A phenylalanine on a helix beside an open strand edge is the landmark of this site on YbeY, an endoribonuclease from Bacillota. The starting design, a 66-residue minibinder, pairs a short strand with that edge, gathers hydrophobic side chains around the phenylalanine, and lays its second helix along an acidic target loop. Every structure and binding outcome here is computed, not measured.

Target sequence: MQVLWTDAQDRFPLPPHLPELMVELATQVAARLSLDKDTELSLAFVDDEEIQRLNLAFRGKDAPTDVLSFANADEDDLPTPPGAPKLLGDIVISLERAHAQAALFGHSLEREVAFLLVHGLLHLAGYDHDVDNSGEMHELTESILSEAGWRR

Starting binder: MDSFYLDFKKLSEEERFEALYAMMKYIIENRGSKHGEKVFSKRAVETAKRLLSKYKDNEEVRELLQ

A model of the two together, with the target as the first chain:
Amino acid sequence: MQVLWTDAQDRFPLPPHLPELMVELATQVAARLSLDKDTELSLAFVDDEEIQRLNLAFRGKDAPTDVLSFANADEDDLPTPPGAPKLLGDIVISLERAHAQAALFGHSLEREVAFLLVHGLLHLAGYDHDVDNSGEMHELTESILSEAGWRR
Amino acid sequence: MDSFYLDFKKLSEEERFEALYAMMKYIIENRGSKHGEKVFSKRAVETAKRLLSKYKDNEEVRELLQ
Repeated sequence: MQVLWTDAQDRFPLPPHLPELMVELATQVAARLSLDKDTELSLAFVDDEEIQRLNLAFRGKDAPTDVLSFANADEDDLPTPPGAPKLLGDIVISLERAHAQAALFGHSLEREVAFLLVHGLLHLAGYDHDVDNSGEMHELTESILSEAGWRR
Repeated sequence: MDSFYLDFKKLSEEERFEALYAMMKYIIENRGSKHGEKVFSKRAVETAKRLLSKYKDNEEVRELLQ
């Protein structure tokens, strides 16, 4: 998997090793989910203000959230250009929200971001309609993290 | 956790148009900004632009895409 990441905020310093840890994790998870090895993911780190604007624009909710996932808009009518990897989609994570949630749950920031990333990847891989609610998706995310060497 | 997942193929045509329009409007409004310009990938931007061009008879779309 090719992961293109971007730091689109300056509220919190992005830990220097965090992006590479997330690239490694995403690659491990993509293999675990049997995704095409020529698959591309976009990962953007934002703050609460930016993700609130996105949440309002796409969900009509004027509040922050922790992660937004955007599947590729058209897979059947717009074929992948020759030589280009398949676009899986875009994952947008609020680093500010992840900091707050890590503190609340007693996790490292890295562990919290990893959880949000895996959760977003499961959605983009189509697991949402196979897991009818909440608890199974969370347990699957935790199981995948544990298999990848991320402990609670 | 209050996550959200947008899958364009699960949307009606009207909902899909609204989502594509919202995405392009966001992208255009954040052009040249320090952070917002970087939120969506270049490929997501190009895909949204190509799909929205199907609605070029729509005055709002023409104005948006110039």

Each round swaps one or two binder residues in the running best, and swaps are carried forward only when they improve on it.

Round 1 swaps leucine 20 to glutamine and asparagine 30 to aspartate, and predicted affinity is far lower. Both sit in the first helix, where Leu20 only grazes target Ala73 and Asn30 brushes target Glu50 and Arg53. The variant cannot be placed reliably on the target. Poorer binder packing or repulsion from target Glu50 is plausible, but neither is established.

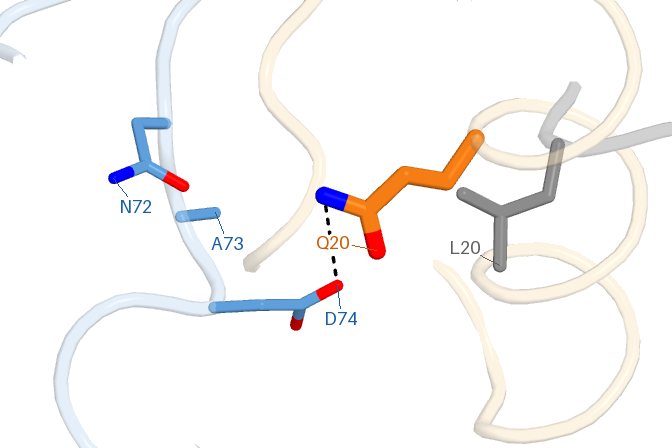
Leucine 20 to glutamine near target Asn72, Ala73 and Asp74, with the old side chain gray, the new one orange and target residues blue. Throughout, dashed lines are the polar contacts of just the one model drawn; some don't hold up in repeat predictions, and the text doesn't count them.

Round 2 swaps phenylalanine 4 to asparagine, which is predicted to be deleterious. On the binder strand, Phe4 rests against target Arg59 and Leu68. Asn4 trades that packing for hydrogen bonds to target Arg59 and Thr65, and binder Asp2 loses its salt bridge to that arginine. Polar contacts seem a poor substitute for the ring.

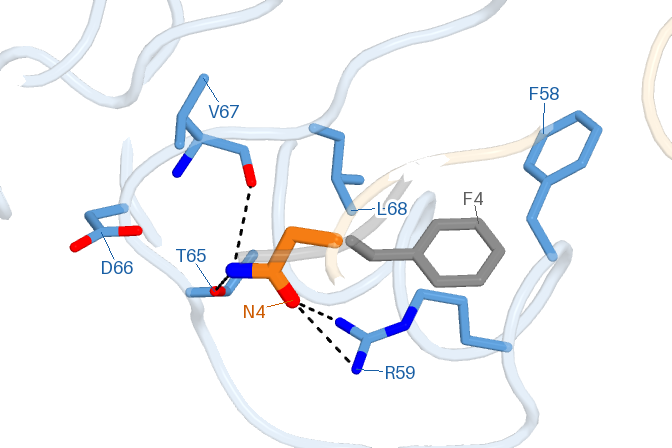
Phenylalanine 4 to asparagine beside target Arg59, Thr65, Val67 and Leu68.

In round 3, aspartate 2 to glutamate and glycine 36 to tyrosine make the modelled interaction weaker. Glu2 keeps the salt bridge to target Arg59 and adds target Lys61, while Tyr36 reaches target Glu49, Glu50 and Arg53. However, binder His35 and Lys38 lose hydrogen bonds to the target backbone, so replacing the flexible glycine may disturb their loop.

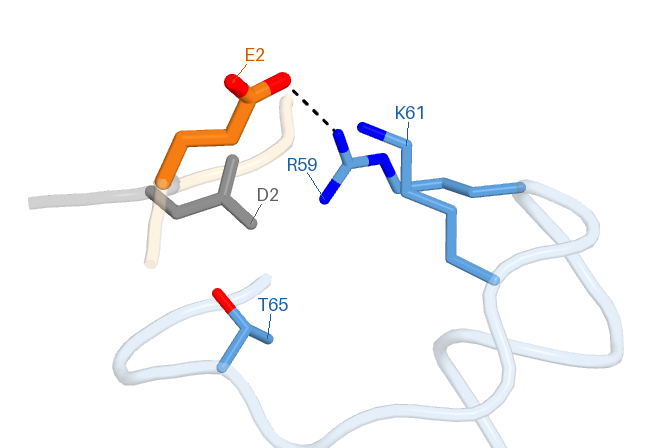
Aspartate 2 to glutamate with target Arg59, Lys61 and Thr65.

Round 4 combines histidine 35 to lysine with arginine 43 to lysine and is predicted to be neutral. In its loop, Lys35 replaces a hydrogen bond to target Asp10 with a salt bridge, but binder Lys34 loses its own bridge there. On the second helix, Lys43 preserves the arginine's contacts with target Glu40, Pro85 and Leu87.

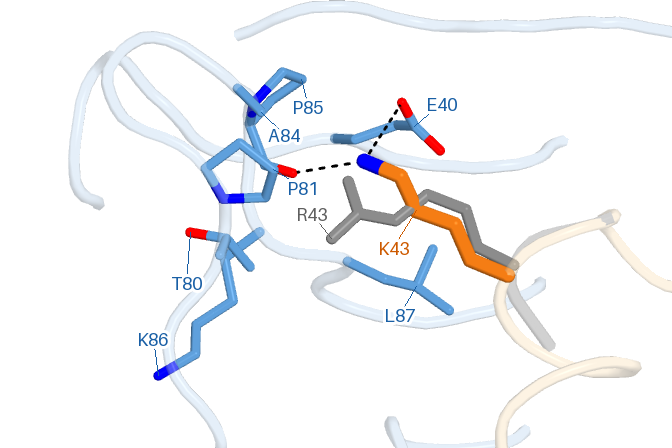
Arginine 43 to lysine among target Glu40, Pro85 and Leu87.

Round 5 swaps threonine 47 to serine, which is predicted to bind better and becomes the running best. Either side chain only skims the target loop around Asn72 and Asp74. The gains lie elsewhere: binder Tyr5 meets target Ser69, binder Met23 meets target Phe70, and binder Arg16 hydrogen-bonds to the backbone of target Ala73. Removing a methyl group from the second helix may let the binder settle better, although contacts with target Asp77 and Leu78 are lost.

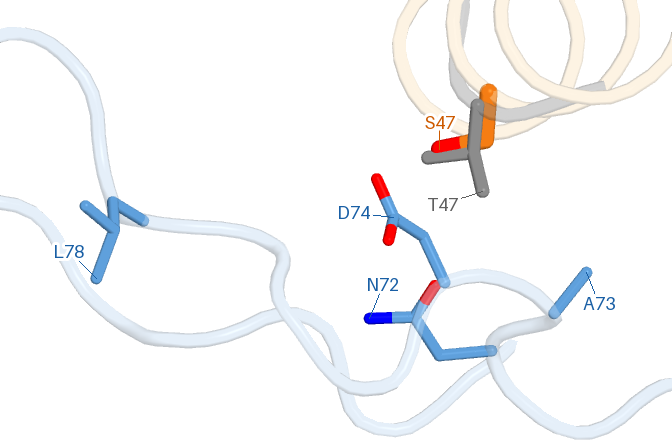
Threonine 47 to serine facing target Asn72, Ala73, Asp74 and Leu78.

Round 6, phenylalanine 8 to glutamate with phenylalanine 40 to tyrosine, is strongly disfavored by the calculation. Binder Phe8 normally covers target Ala71 and Ala73, and binder Phe40 nestles among target Leu54, Phe58 and Phe70. No trustworthy bound structure emerges for the variant. Both swaps bring polar groups to nonpolar contacts, so either could be responsible.

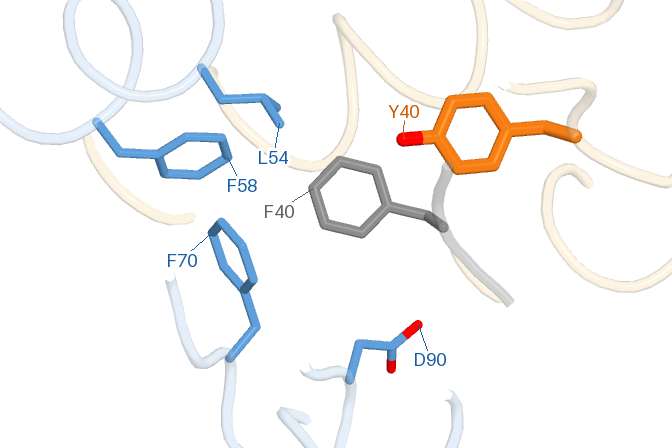
Phenylalanine 40 to tyrosine, overlaid on the earlier design's pose, with target Leu54, Phe58, Phe70 and Asp90.

Round 7 swaps serine 47 to glutamate and leucine 51 to methionine, and predicted affinity is lower. Glu47 finds no firm partner, while Met51 keeps the leucine's contact with target Ala73 but loses target Asp74. A longer, negative side chain may be unwelcome beside this acidic loop, though the effects of the swaps cannot be separated.

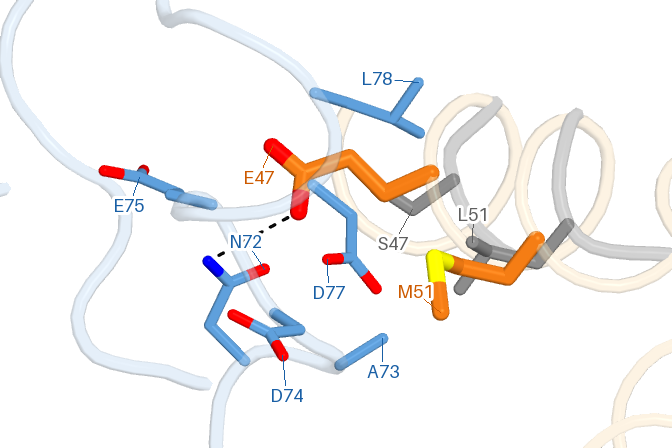
Serine 47 to glutamate and leucine 51 to methionine along target Asn72, Ala73, Asp74 and Leu78.

In round 8, lysine 9 to glutamate with leucine 51 to tryptophan is predicted to bind far worse. Binder Lys9, just past the strand, lies against target Glu75, whereas Glu9 puts a negative charge near target Asp76. Trp51 gives up the packing on target Ala73 and Asp74 and hardly reaches target Asp77. Repulsion and excess bulk may both contribute.

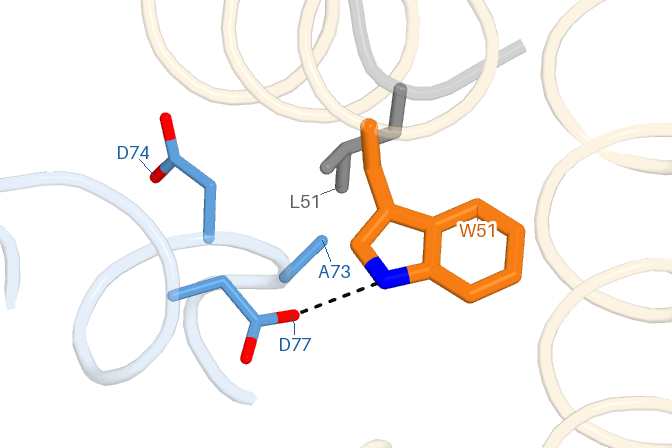
Leucine 51 to tryptophan near target Ala73, Asp74 and Asp77.

Round 9 swaps phenylalanine 8 to proline and alanine 44 to glycine, and the modelled interaction gets weaker. Pro8 retains target Ala71 but loses target Ala73, and binder Lys9, Arg16 and Arg50 also shed contacts with the acidic loop. Gly44, like the alanine, scarcely meets target Leu87 and Asp90, but it may loosen the second helix.

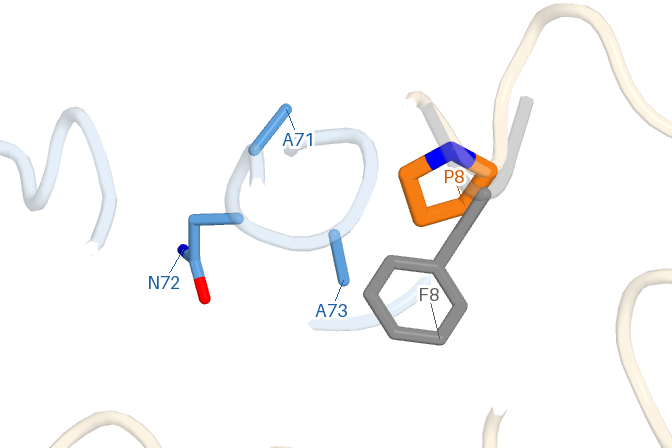
Phenylalanine 8 to proline beside target Ala71, Asn72 and Ala73.

Round 10 tries phenylalanine 4 to asparagine on the Ser47 design, where it is predicted to be strongly deleterious. Asn4 touches target Arg59 and hydrogen-bonds to target Thr65, but loses the packing on target Leu68 and the backbone pairing with target Val67. Binder Asp2 again loses its salt bridge, suggesting that the ring also steadies neighboring residues.

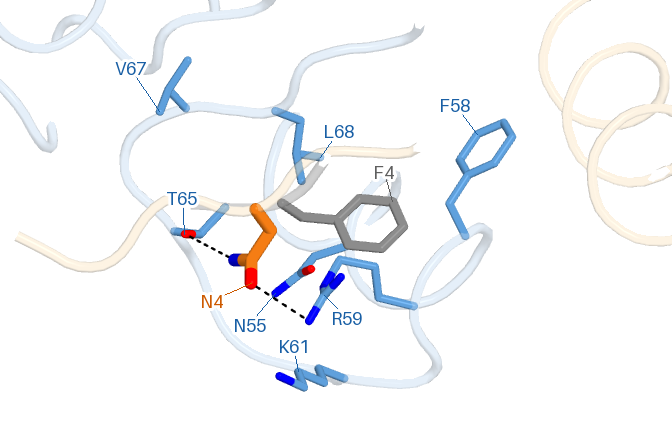
Phenylalanine 4 to asparagine among target Phe58, Arg59, Thr65, Val67 and Leu68.

Round 11 pairs leucine 6 to tyrosine with lysine 10 to arginine and is disfavored by the calculation. Tyr6 maintains the strand pairing and the contact with target Phe70, but not the leucine's packing on target Phe58. Arg10 keeps the salt bridge to target Asp128 and adds contact with target His129, making the larger, more polar Tyr6 the likelier cause.

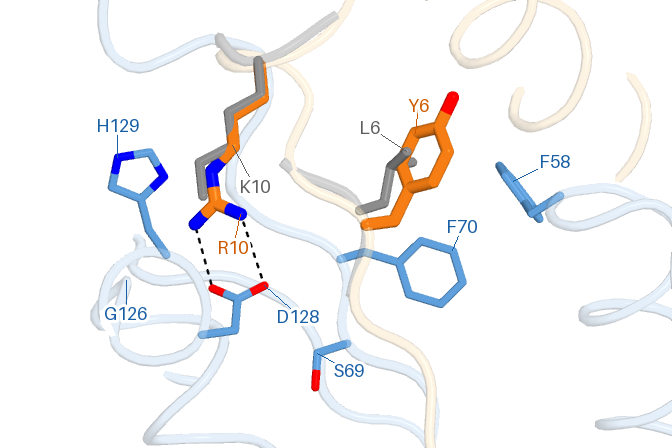
Leucine 6 to tyrosine and lysine 10 to arginine with target Phe58, Phe70, Asp128 and His129.

In round 12, alanine 22 to valine with leucine 51 to alanine is predicted to be beneficial, and both join Ser47 in the running best. On the first helix, Val22 extends the alanine's contact with target Phe58 to target Ala57. Ala51 largely withdraws from target Ala73 and Asp74, while target Asn72 gains packing from binder Phe8 and a hydrogen bond from binder Ser47. Fuller hydrophobic cover, more room for the target loop, or both could explain the gain.

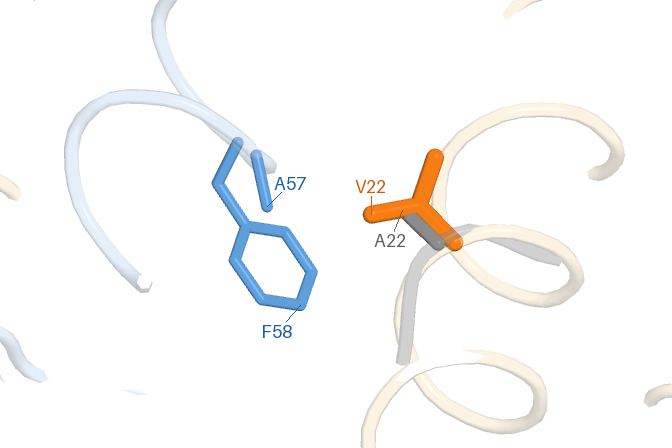
Alanine 22 to valine next to target Ala57 and Phe58.

Round 13 swaps phenylalanine 4 to tyrosine, leaving predicted affinity about the same. Tyr4 reproduces the packing on target Arg59 and Leu68 and the backbone pairing with target Val67 and Ser69. The aromatic ring appears to be what counts, with the hydroxyl adding little.

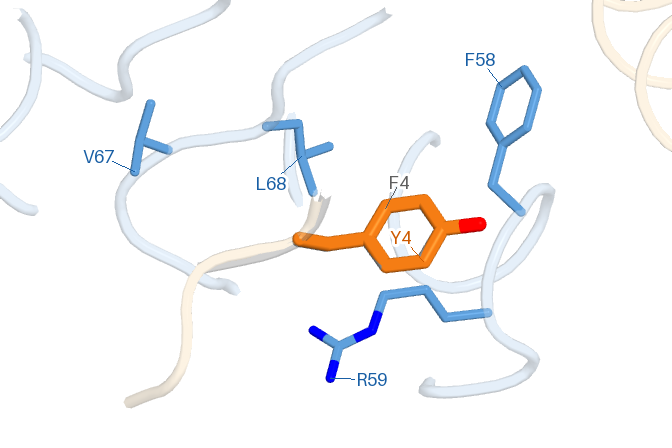
Phenylalanine 4 to tyrosine beside target Phe58, Arg59, Val67 and Leu68.

Round 14, leucine 6 to isoleucine with histidine 35 to lysine, is predicted to be neutral. Like leucine, Ile6 contacts both target Phe58 and Phe70, consistent with a preference for a medium aliphatic side chain. Lys35 forms salt bridges with target Asp10 and Asp47, perhaps offset by packing lost at binder Tyr5, Met23 and Tyr26.

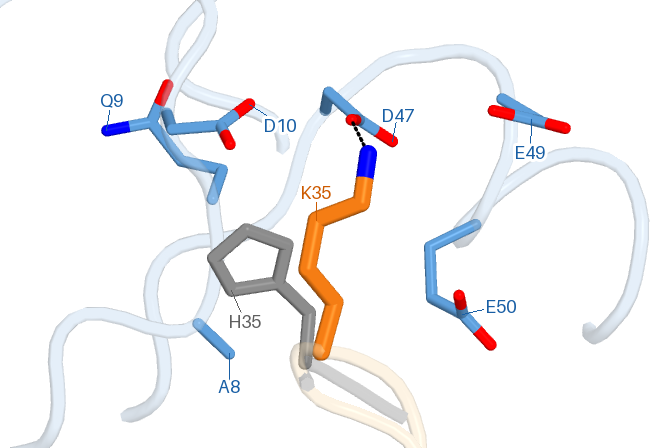
Histidine 35 to lysine near target Ala8, Gln9, Asp10 and Asp47.

Round 15 swaps phenylalanine 4 to asparagine and leucine 6 to isoleucine, and the design is predicted to bind worse. Ile6 again holds the leucine's contacts. Asn4 hydrogen-bonds to target Thr65 but no longer lies against target Arg59, and binder Ser3 loses its hydrogen bond to target His119. The earlier rounds point to the missing ring as the probable cause.

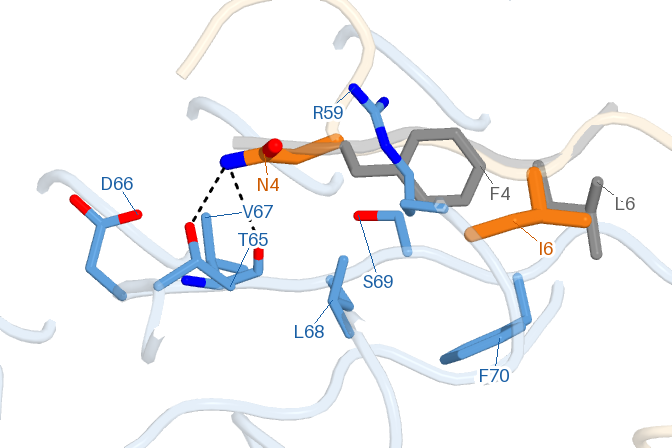
Phenylalanine 4 to asparagine and leucine 6 to isoleucine along target Arg59, Thr65, Leu68 and Phe70.

In round 16, lysine 56 to leucine leaves the modelled interaction essentially unchanged. Neither side chain makes lasting contact with the target from this binder loop, which probably explains why removing the charge matters so little.

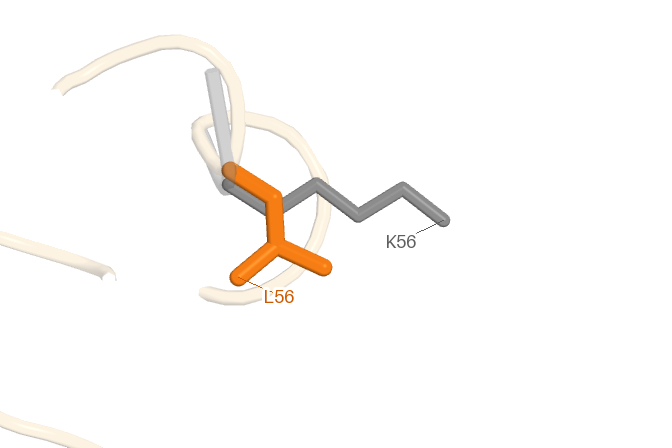
Lysine 56 to leucine, with no target residue close enough to draw.

Round 17 swaps phenylalanine 4 to glycine and serine 47 to threonine, and predicted affinity is lower. Gly4 keeps the backbone pairing but has no side chain to offer target Arg59 and Leu68. Thr47 exchanges the hydrogen bond to target Asn72 for packing on target Ala73 and Asp74. Since the pair removes the ring and reverses round 5, both swaps may carry a cost.

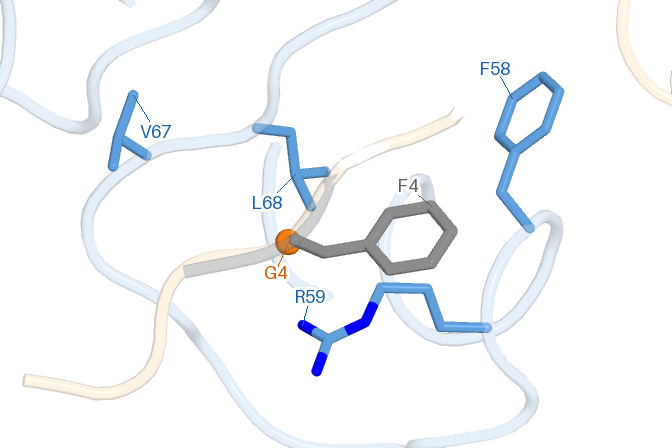
Phenylalanine 4 to glycine with target Phe58, Arg59, Val67 and Leu68.

Round 18 combines serine 3 to proline with tyrosine 5 to phenylalanine and is neither favored nor disfavored by the calculation. Pro3 replaces a hydrogen bond to target His119 with packing. Phe5 loses the hydrogen bond to the backbone of target His123, yet its ring stays against that residue and target Leu124. These hydrogen bonds seem dispensable when packing is maintained.

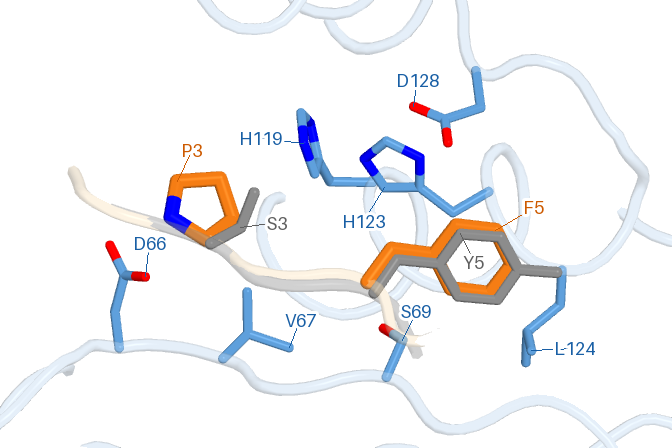
Serine 3 to proline and tyrosine 5 to phenylalanine near target Ser69, His119, His123 and Leu124.

Round 19 swaps isoleucine 28 to valine, which is predicted to be neutral. Neither residue engages the target steadily from this first-helix position. Binder Tyr26 loses its contact with target Arg53, at no evident cost.

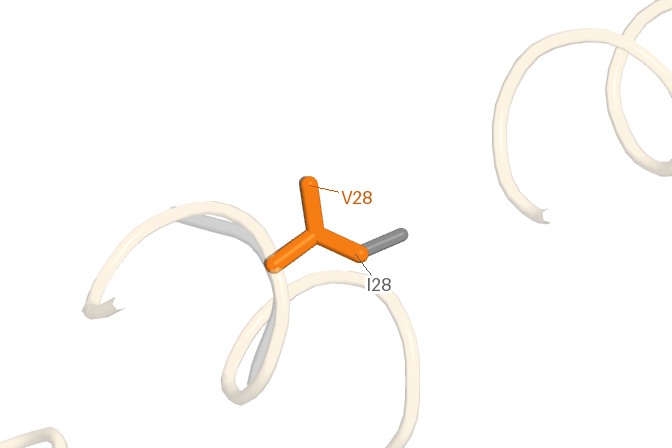
Isoleucine 28 to valine, with no target residue near enough to show.

The overall best is the design from round 12, which is predicted to bind better than the start. It carries alanine 22 to valine, threonine 47 to serine and leucine 51 to alanine.

Final binder: MDSFYLDFKKLSEEERFEALYVMMKYIIENRGSKHGEKVFSKRAVESAKRALSKYKDNEEVRELLQ

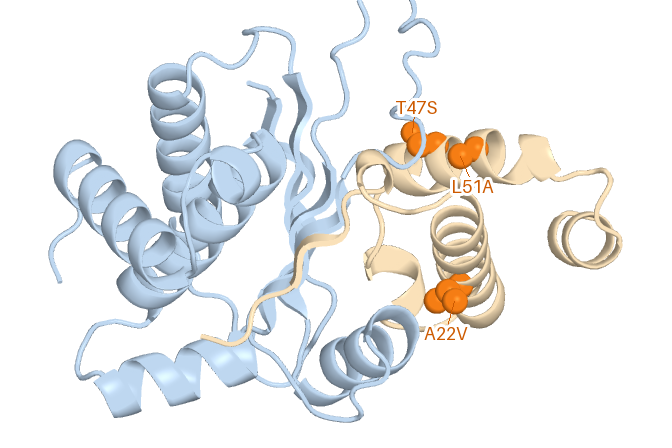
The final complex, with the target pale blue, the binder pale orange and side chains that differ from the start as orange spheres.

The predictions favor a binder strand that pairs with target Val67, Ser69 and Ala71 and backs that pairing with side-chain packing. Binder position 4 has the clearest preference, accepting phenylalanine or tyrosine while asparagine is repeatedly disfavored. Judging from paired swaps, position 5 accepts either of those rings, and position 6 suits leucine or isoleucine better than tyrosine. Around target Phe58, the favored design builds a hydrophobic cluster from binder Leu6, Val22, Met23 and Phe40. At the polar rim, lysine is tolerated at binder positions 35 and 43, opposite target Asp10 and Glu40.

Along the target's acidic loop, the predictions favor keeping binder Phe8 and using small residues on the second helix: serine at 47, the only improvement isolated by a single swap, and alanine at 51, seen only together with Val22. They argue against losing the ring at binder position 4. More tentatively, because these swaps came in pairs, they also argue against added polarity at binder positions 20 and 40, extra bulk at 51, and negative charge at 8, 9 or 47, facing the acidic loop.